The surface of thioredoxin covered by the nanobody comprised a hydrophobic patch, formed by helices and neighboring strands, and a rim of charged and polar side chains. All structures and outcomes described here were predicted by computation, and none was measured in an experiment.

Target sequence: MSSTVELTKENFDQTVTENEFVLIDFWASWCGPCRQFAPVYEKAAEENPDLVFGKIDTEAQPELAQAFGIQSIPTLMIVRDQVAVFAQPGALPEAALTDVIGQARKLDMDEVRKSVAEQQAQQGE

Starting nanobody: QLQLVESGGGLVQAGGSMRLSCAASRNIALYLVGWHRQAPGKQRELVAKIFLNFLYYADSVKGRFTISRDNTKNTVYLQMNSLKVEDTAVYYCAAYKFSTDEEYWGQGTQVTVSS

This is the structural model for those sequences.
């Protein structure tokens, strides 16, 4: 029984509204490195039951993947409080995934929201 | 029902700047929001879009236009710098919600760039 959740156009909004810490594995069945990353991701899901581990099948959800700017797979993303705080292409080894999760847990989301607002304002000036 | 109202358009000299605003009648934080434009006799084209903190720009406006969002005001902006006559168009704000497959459009605001 998988500890991960399939994310789709239909449930994405509710998932990120109801959960303040959501990981996303962007994948496709034809992608060899995605298959290598899947067991690492699923183990992390079992070890972190307080977090939501989602998966987006980019073949089935092309519009959703495009909205996230996905250009390669696998890509790991972390969404906290409806802000994408981490995005990295490539299959991560277990130690790196554990480290990324730990760093994401320590984030001060008030500071993150301020930083995102400042970046958007600087791009507009 | 979501309402979108564009403002900020008008007449500007080439090389100038202008900021468009798209005010939404309710929270749009989880909507995919985009600016589109349509010049006379041409097809409507996507200019920029924003989803969460992800941004996209059409090649013709990269480096000159910036999309941003203020969720406390339910407003999305398009800052347009180094304007060209070719940027003359009606600019539309559009918002899309994935979970309901609903798409909303504003009425448009005219931007005219004179040489």
């Amino acid at each position: 029984m998988s500890s991960t959740v399939e994310l789709t156009k239909e449930n994405f909004d509710q998932t990120v509204t109801e959960n303040e810490f959501v990981l996303i594995d962007f994948w496709a069945s034809w992608c060899g490195p995605c298959r290598q990353f899947a067991p690492v991701y699923e183990k992390a899901a079992e070890e972190n039951p307080d977090l939501v581990f989602g998966k987006i099948d980019t073949e089935a959800q092309p519009e959703l993947a495009q909205a996230f700017g996905i250009q390669s797979i696998p890509t790991l993303m972390i969404v906290r409080d409806q802000v994408a705080v981490f995005a990295q292409p490539g299959a991560l080894p277990e130690a790196a995934l554990t480290d990324v999760i730990g760093q994401a847990r320590k984030l001060d989301m008030d500071e993150v929201r301020k930083s995102v607002a400042e970046q958007q304002a600087q791009q507009g000036e | 029902q979501l309402q979108l109202v564009e403002s900020g358009g008008g007449l500007v000299q080439a090389g100038g700047s202008m900021r468009l605003s798209c005010a939404a009648s309710r929270n749009i934080a989880l909507y995919l929001v985009g600016w589109h434009r349509q010049a006379p006799g041409k097809q409507r084209e996507l200019v920029a879009k924003i989803f969460l903190n992800f941004l996209y720009y059409a090649d013709s406006v990269k480096g000159r236009f910036t999309i941003s969002r203020d969720n406390t005001k339910n407003t999305v902006y398009l800052q347009m710098n180094s304007l060209k006559v070719e940027d003359t168009a009606v600019y539309y704000c559009a918002a899309y919600k994935f979970s309901t497959d609903e798409e909303y459009w504003g009425q448009g605001t005219q931007v005219t760039v004179s040489s």

Residues were numbered sequentially along each chain, not by an antibody scheme. At the start, binder Phe51, Leu52 and Phe54 in CDR2 gathered around target Phe68, while binder Asn53 hydrogen-bonded to the backbone of target Ala84. Leu30 in CDR1 lay against target Asp13, Val16 and Gln82. CDR3 reached from target Lys9 and Asp13 to the helix bearing Ala67, and the framework met the target's C-terminal helix.

The first variant combined p.Leu55Pro with p.Phe98Val and was predicted to bind worse than the start. Binder Phe98 had rested against target Lys9, Glu63, Leu64 and Ala67, but the shorter valine reached only Glu63. Proline removed a marginal CDR2 contact, and binder Ser99 lost its backbone hydrogen bond to target Lys9, although polar contacts appeared elsewhere. Either reduced coverage or proline's backbone constraint could have been responsible.

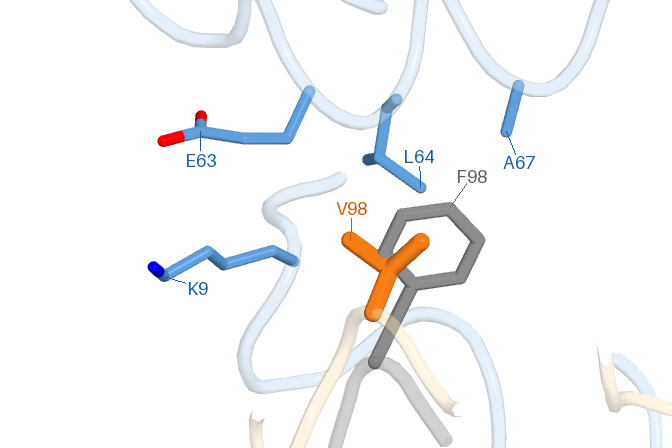
Substitution p.Phe98Val, with the old side chain in gray, the new one in orange, and target Lys9, Glu63, Leu64 and Ala67 in blue. Dashes in these pictures mark polar contacts in a single prediction; the text counts only contacts that most of the models share.

Pairing p.Lys97Tyr with p.Phe98Asn in CDR3 gave a large predicted loss. The variant could not be placed reliably on the target, so its contacts were unknown. Removing both the charge that paired with target Asp13 and the ring beside target Leu64 and Ala67 plausibly left the loop poorly anchored.

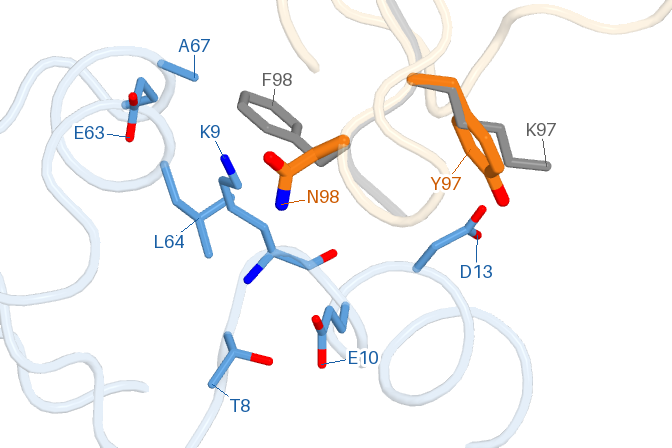
Substitutions p.Lys97Tyr and p.Phe98Asn laid onto the earlier design's pose, near target Lys9, Asp13, Glu63, Leu64 and Ala67.

The CDR2 substitution p.Tyr56Gln was computed to be favorable and entered the running best. Tyrosine had made no stable contact, whereas glutamine hydrogen-bonded to the backbone of target Gln66 and Ala67 and to the Gln66 side chain. Binder Lys49 also gained a hydrogen bond to Gln66. A flexible amide, able to donate and accept hydrogen bonds, appeared well suited to this helix end.

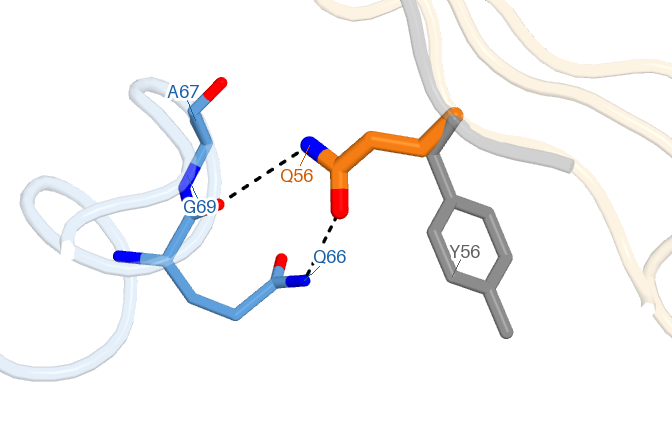
Substitution p.Tyr56Gln beside target Gln66, Ala67 and Gly69.

A variant carrying p.Ile50Asn and p.Ser99His was predicted to bind worse than the new running best. Histidine only grazed target Lys9, Glu10 and Asp13, without serine's backbone hydrogen bond, and binder position 50 lost a faint contact with target Gln120. Among other shifts, binder Gln56 lost its bond to target Ala67, suggesting a less favorable seating of the loops.

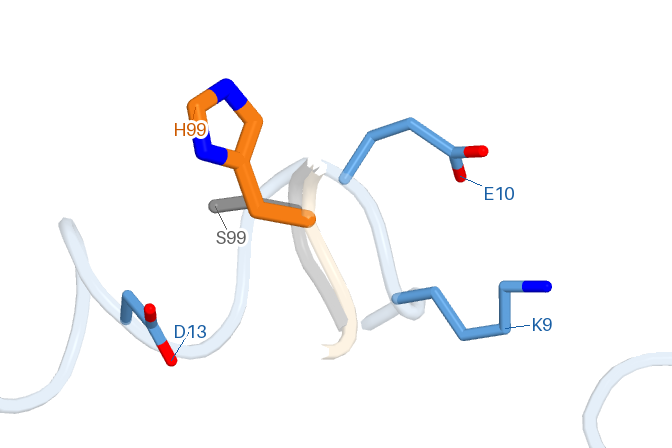
Substitution p.Ser99His with target Lys9, Glu10 and Asp13.

Together, p.Leu30Ile and p.Phe51Asp were computed to be strongly unfavorable. No dependable binding geometry emerged. Binder Phe51 had sat against target Phe12, Ala67 and Phe68, where a carboxylate would probably be costly to bury, but this variant did not separate that effect from the altered branching in CDR1.

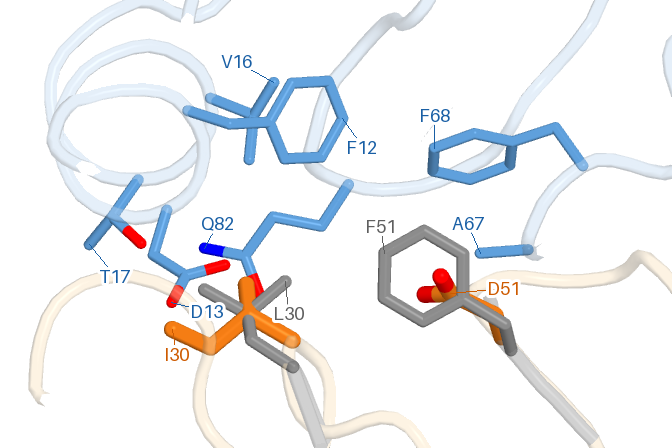
Substitutions p.Leu30Ile and p.Phe51Asp with target Phe12, Asp13, Val16, Ala67, Phe68 and Gln82.

The CDR2 pair p.Ile50Leu and p.Leu52Val produced a predicted loss. Binder Leu52 had contacted target Phe12 and Phe68 in the running best, while valine met Val83 instead. Binder Leu50 made no lasting contact. Withdrawal from the aromatic patch was a plausible cause, even though binder Phe51 gained contact with target Leu64.

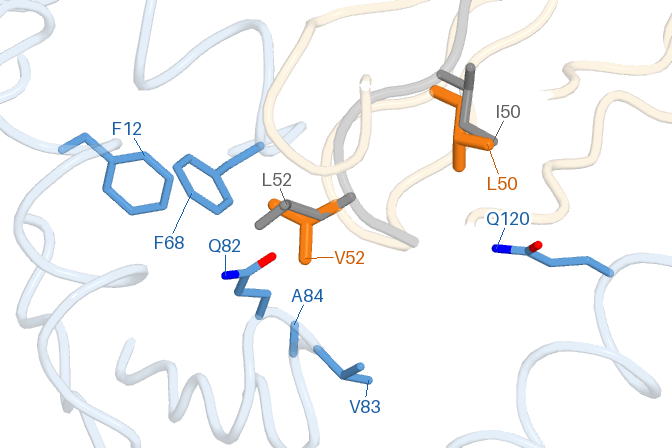
Substitutions p.Ile50Leu and p.Leu52Val with target Phe12, Phe68, Val83 and Gln120.

Combining p.Leu55Gly with p.Ser99Asp yielded a predicted gain, and both were carried forward. Glycine gave up only glancing contacts with target Gln120 and Gln123. Aspartate kept the backbone bond to target Lys9 and touched Glu10, although it lay near the like charge of Asp13. Binder Leu52 also reached target Val79. Glycine may have let CDR2 settle differently, but neither substitution was tested alone.

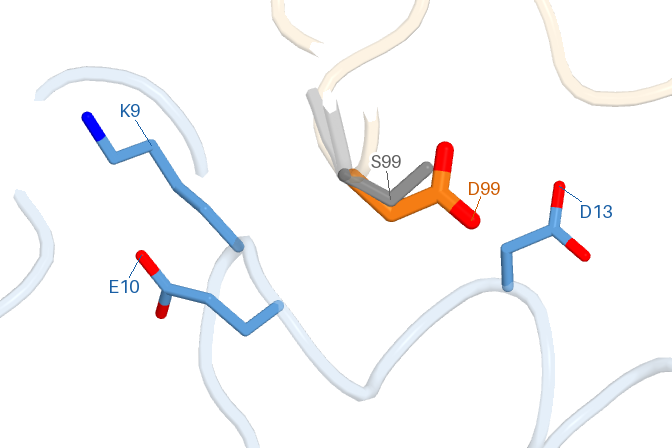
Substitution p.Ser99Asp beside target Lys9, Glu10 and Asp13.

With p.Gln56Asn, the nanobody was predicted to bind worse. Asparagine merely brushed target Gln66, Ala67 and Gly69, forming none of glutamine's hydrogen bonds. The bonds from binder Lys49 to target Gln66 and from binder Thr66 to target Gln123 also disappeared. The same amide on a chain shorter by one methylene apparently lacked the necessary reach.

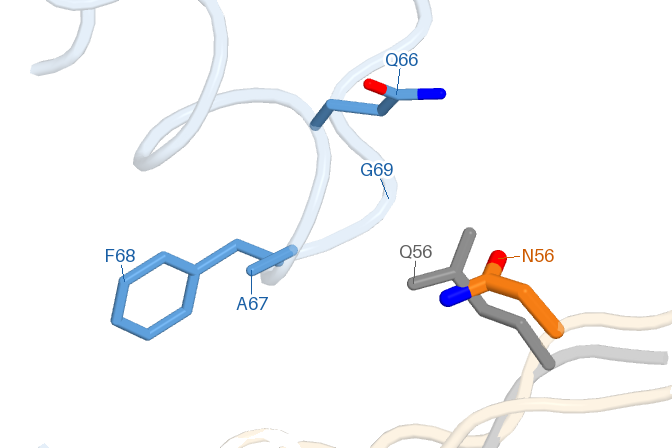
Substitution p.Gln56Asn near target Gln66, Ala67, Phe68 and Gly69.

The variant with p.Leu30Trp and p.Phe54Leu was computed to be unfavorable. Tryptophan retained the CDR1 contacts and added a hydrogen bond to target Thr17. Binder Leu54 met target Phe68, Met77 and Ala84, whereas phenylalanine by then touched only Phe68. These added contacts did not explain the loss.

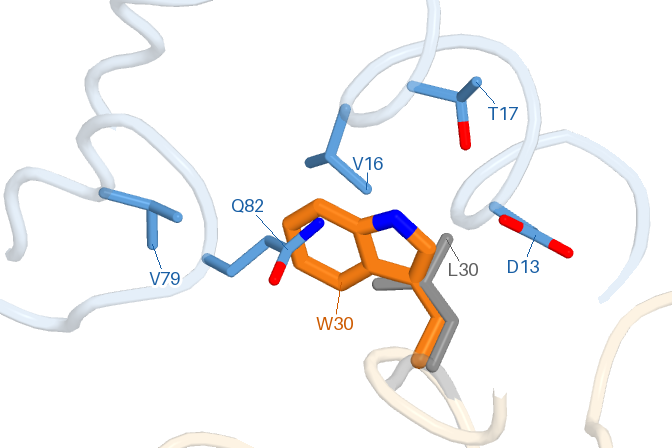
Substitution p.Leu30Trp with target Asp13, Val16, Thr17, Val79 and Gln82.

A variant bearing p.Phe54Met and p.Asp99Ser was predicted to bind better and became the running best. Flexible, nonpolar methionine extended the contact from target Phe68 to Met77 and Ala84. The restored serine kept the backbone bond to target Lys9 and replaced a likely repulsion from Asp13 with a hydrogen bond. Either change could have helped, and leucine had reached the same residues as methionine in the preceding variant, so the gain could not be assigned to position 54.

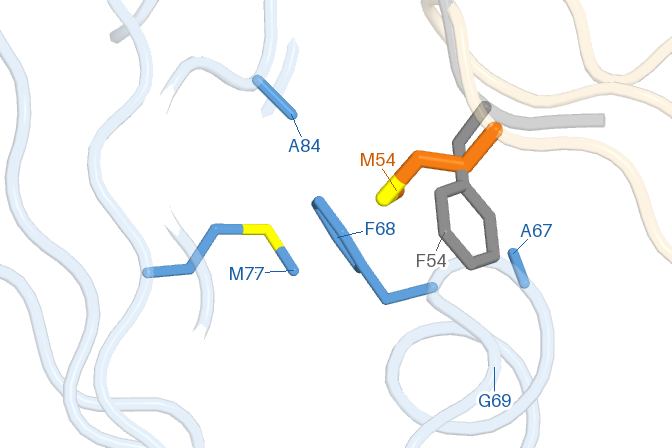
Substitution p.Phe54Met among target Phe68, Met77 and Ala84.

Introducing p.Phe51Tyr and p.Thr100Ser left predicted binding about the same, and the running best was retained. Tyrosine preserved the ring's contacts with target Phe12, Leu64, Ala67 and Phe68, suggesting room for a hydroxyl. Neither residue at CDR3 position 100 engaged the target steadily. Binder Met54 lost contact with target Phe68 and Met77 at no evident net cost.

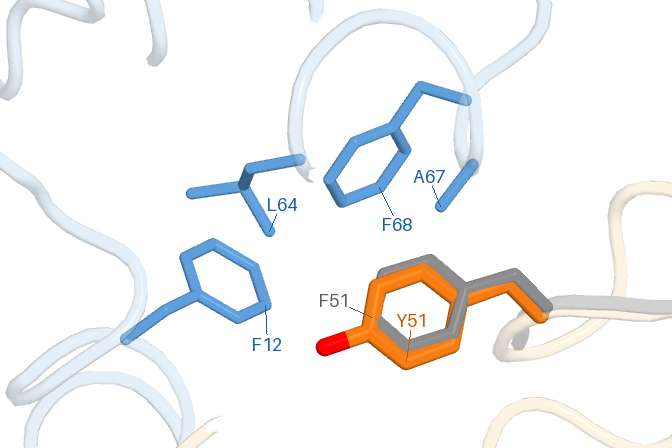
Substitution p.Phe51Tyr with target Phe12, Leu64, Ala67 and Phe68.

On its own, p.Phe98Leu was computed to be roughly neutral and was not adopted. Leucine stayed against target Lys9 and Glu63 but released Leu64 and Ala67, and hydrogen bonds to the target Gln66 side chain were lost. New contacts, including a salt bridge from binder Asp101 to target Lys9, may have compensated.

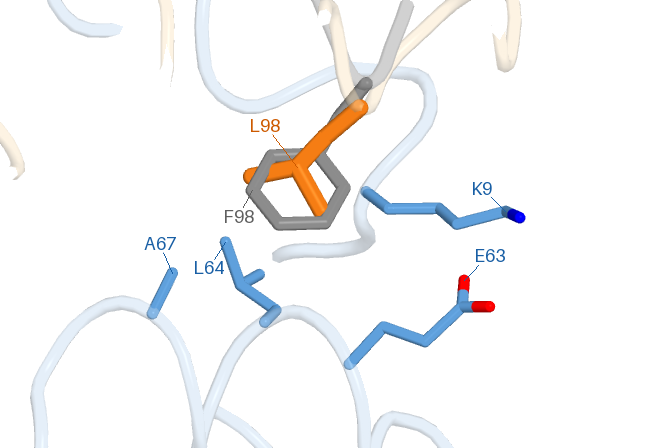
Substitution p.Phe98Leu near target Lys9, Glu63, Leu64 and Ala67.

The combination of p.Leu30Lys and p.Gln56Arg was predicted to bind far worse. Lysine contacted target Asp13 and Thr17 but left Val16 and Gln82. Arginine exchanged glutamine's hydrogen bonds for a bond to the backbone of target Phe68 and contact with Gly69, while binder Lys49 lost target Gln66. Poorer nonpolar coverage and a disrupted polar network may both have contributed.

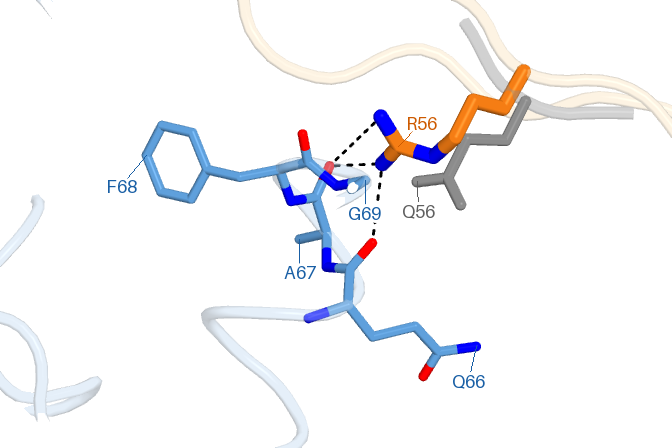
Substitution p.Gln56Arg with target Gln66, Ala67, Phe68 and Gly69.

In CDR2, p.Asn53Trp together with p.Met54Tyr brought a large predicted loss. The modelled complex was too uncertain for contacts to be assigned. Asparagine had bonded to the backbone of target Ala84 and methionine had fitted beside it, so the bulky rings may have crowded the target strand.

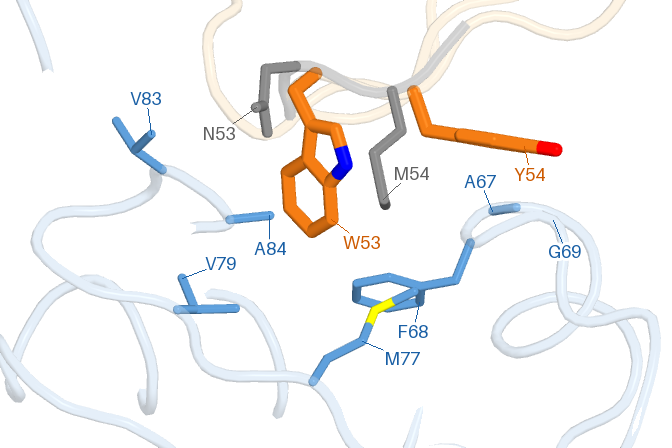
Substitutions p.Asn53Trp and p.Met54Tyr near target Phe68, Met77, Val79, Val83 and Ala84.

The substitution p.Lys49Asn made little difference to predicted binding and was not carried forward. The shorter CDR2 side chain lost its hydrogen bond to target Gln66, and binder Gln56 lost its bond to that side chain too. This suggested that the bonds from Gln56 to the target backbone, which persisted, mattered more.

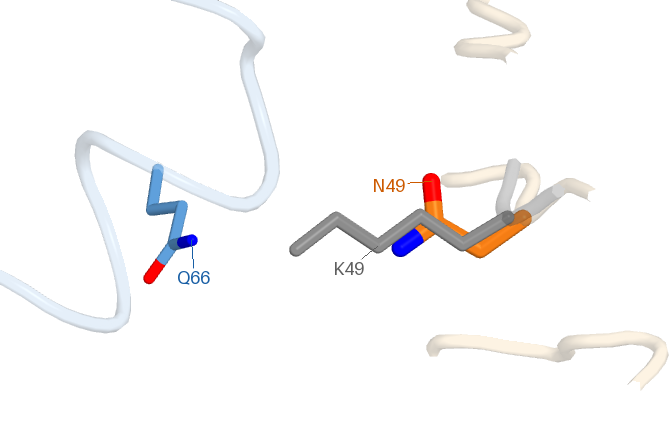
Substitution p.Lys49Asn beside target Gln66.

Tested alone, p.Phe51Asp was computed to be strongly unfavorable. Aspartate remained beside target Ala67 and Phe68 but lost Phe12 and Leu64, and binder Lys49, Met54 and Gln56 also lost contacts. Replacing the ring with a small charged group thus sufficed for a large predicted loss, probably because it left the hydrophobic patch poorly covered and the charge without a partner.

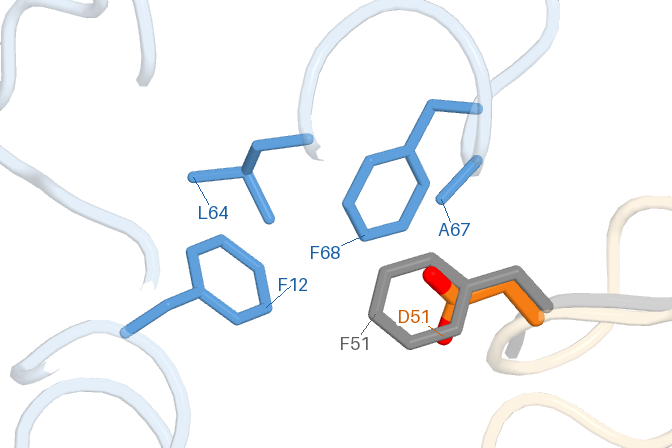
Substitution p.Phe51Asp among target Phe12, Leu64, Ala67 and Phe68.

The best design overall carried p.Phe54Met, p.Leu55Gly and p.Tyr56Gln, with position 99 back at serine, and was predicted to bind far better than the start.

Final nanobody: QLQLVESGGGLVQAGGSMRLSCAASRNIALYLVGWHRQAPGKQRELVAKIFLNMGQYADSVKGRFTISRDNTKNTVYLQMNSLKVEDTAVYYCAAYKFSTDEEYWGQGTQVTVSS

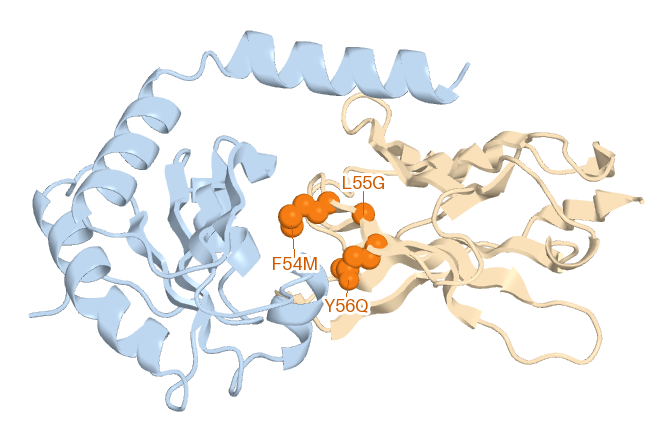
The whole final complex, with the target in pale blue, the binder in pale orange, and side chains that differ from the start as orange spheres.

Overall, the predictions favored a nonpolar center edged by well-placed hydrogen bonds. The center called for an aromatic ring at binder position 51, over target Phe12, Leu64, Ala67 and Phe68, supported by binder Leu52 and Met54. At the edge, the clearest preference was glutamine at binder position 56, long enough to reach the backbone of target Gln66 and Ala67. Binder position 98 accepted phenylalanine or leucine, and Lys49 was replaceable. Binder Leu30, Asn53, Gly55 and Ser99 completed the favored set, although they, like Leu52 and Met54, were varied only in pairs.

The predictions argued most directly against aspartate at binder position 51 and a shorter amide at 56. With less certainty, they disfavored small side chains at 98, bulky rings at both 53 and 54, and positive charges at both 30 and 56.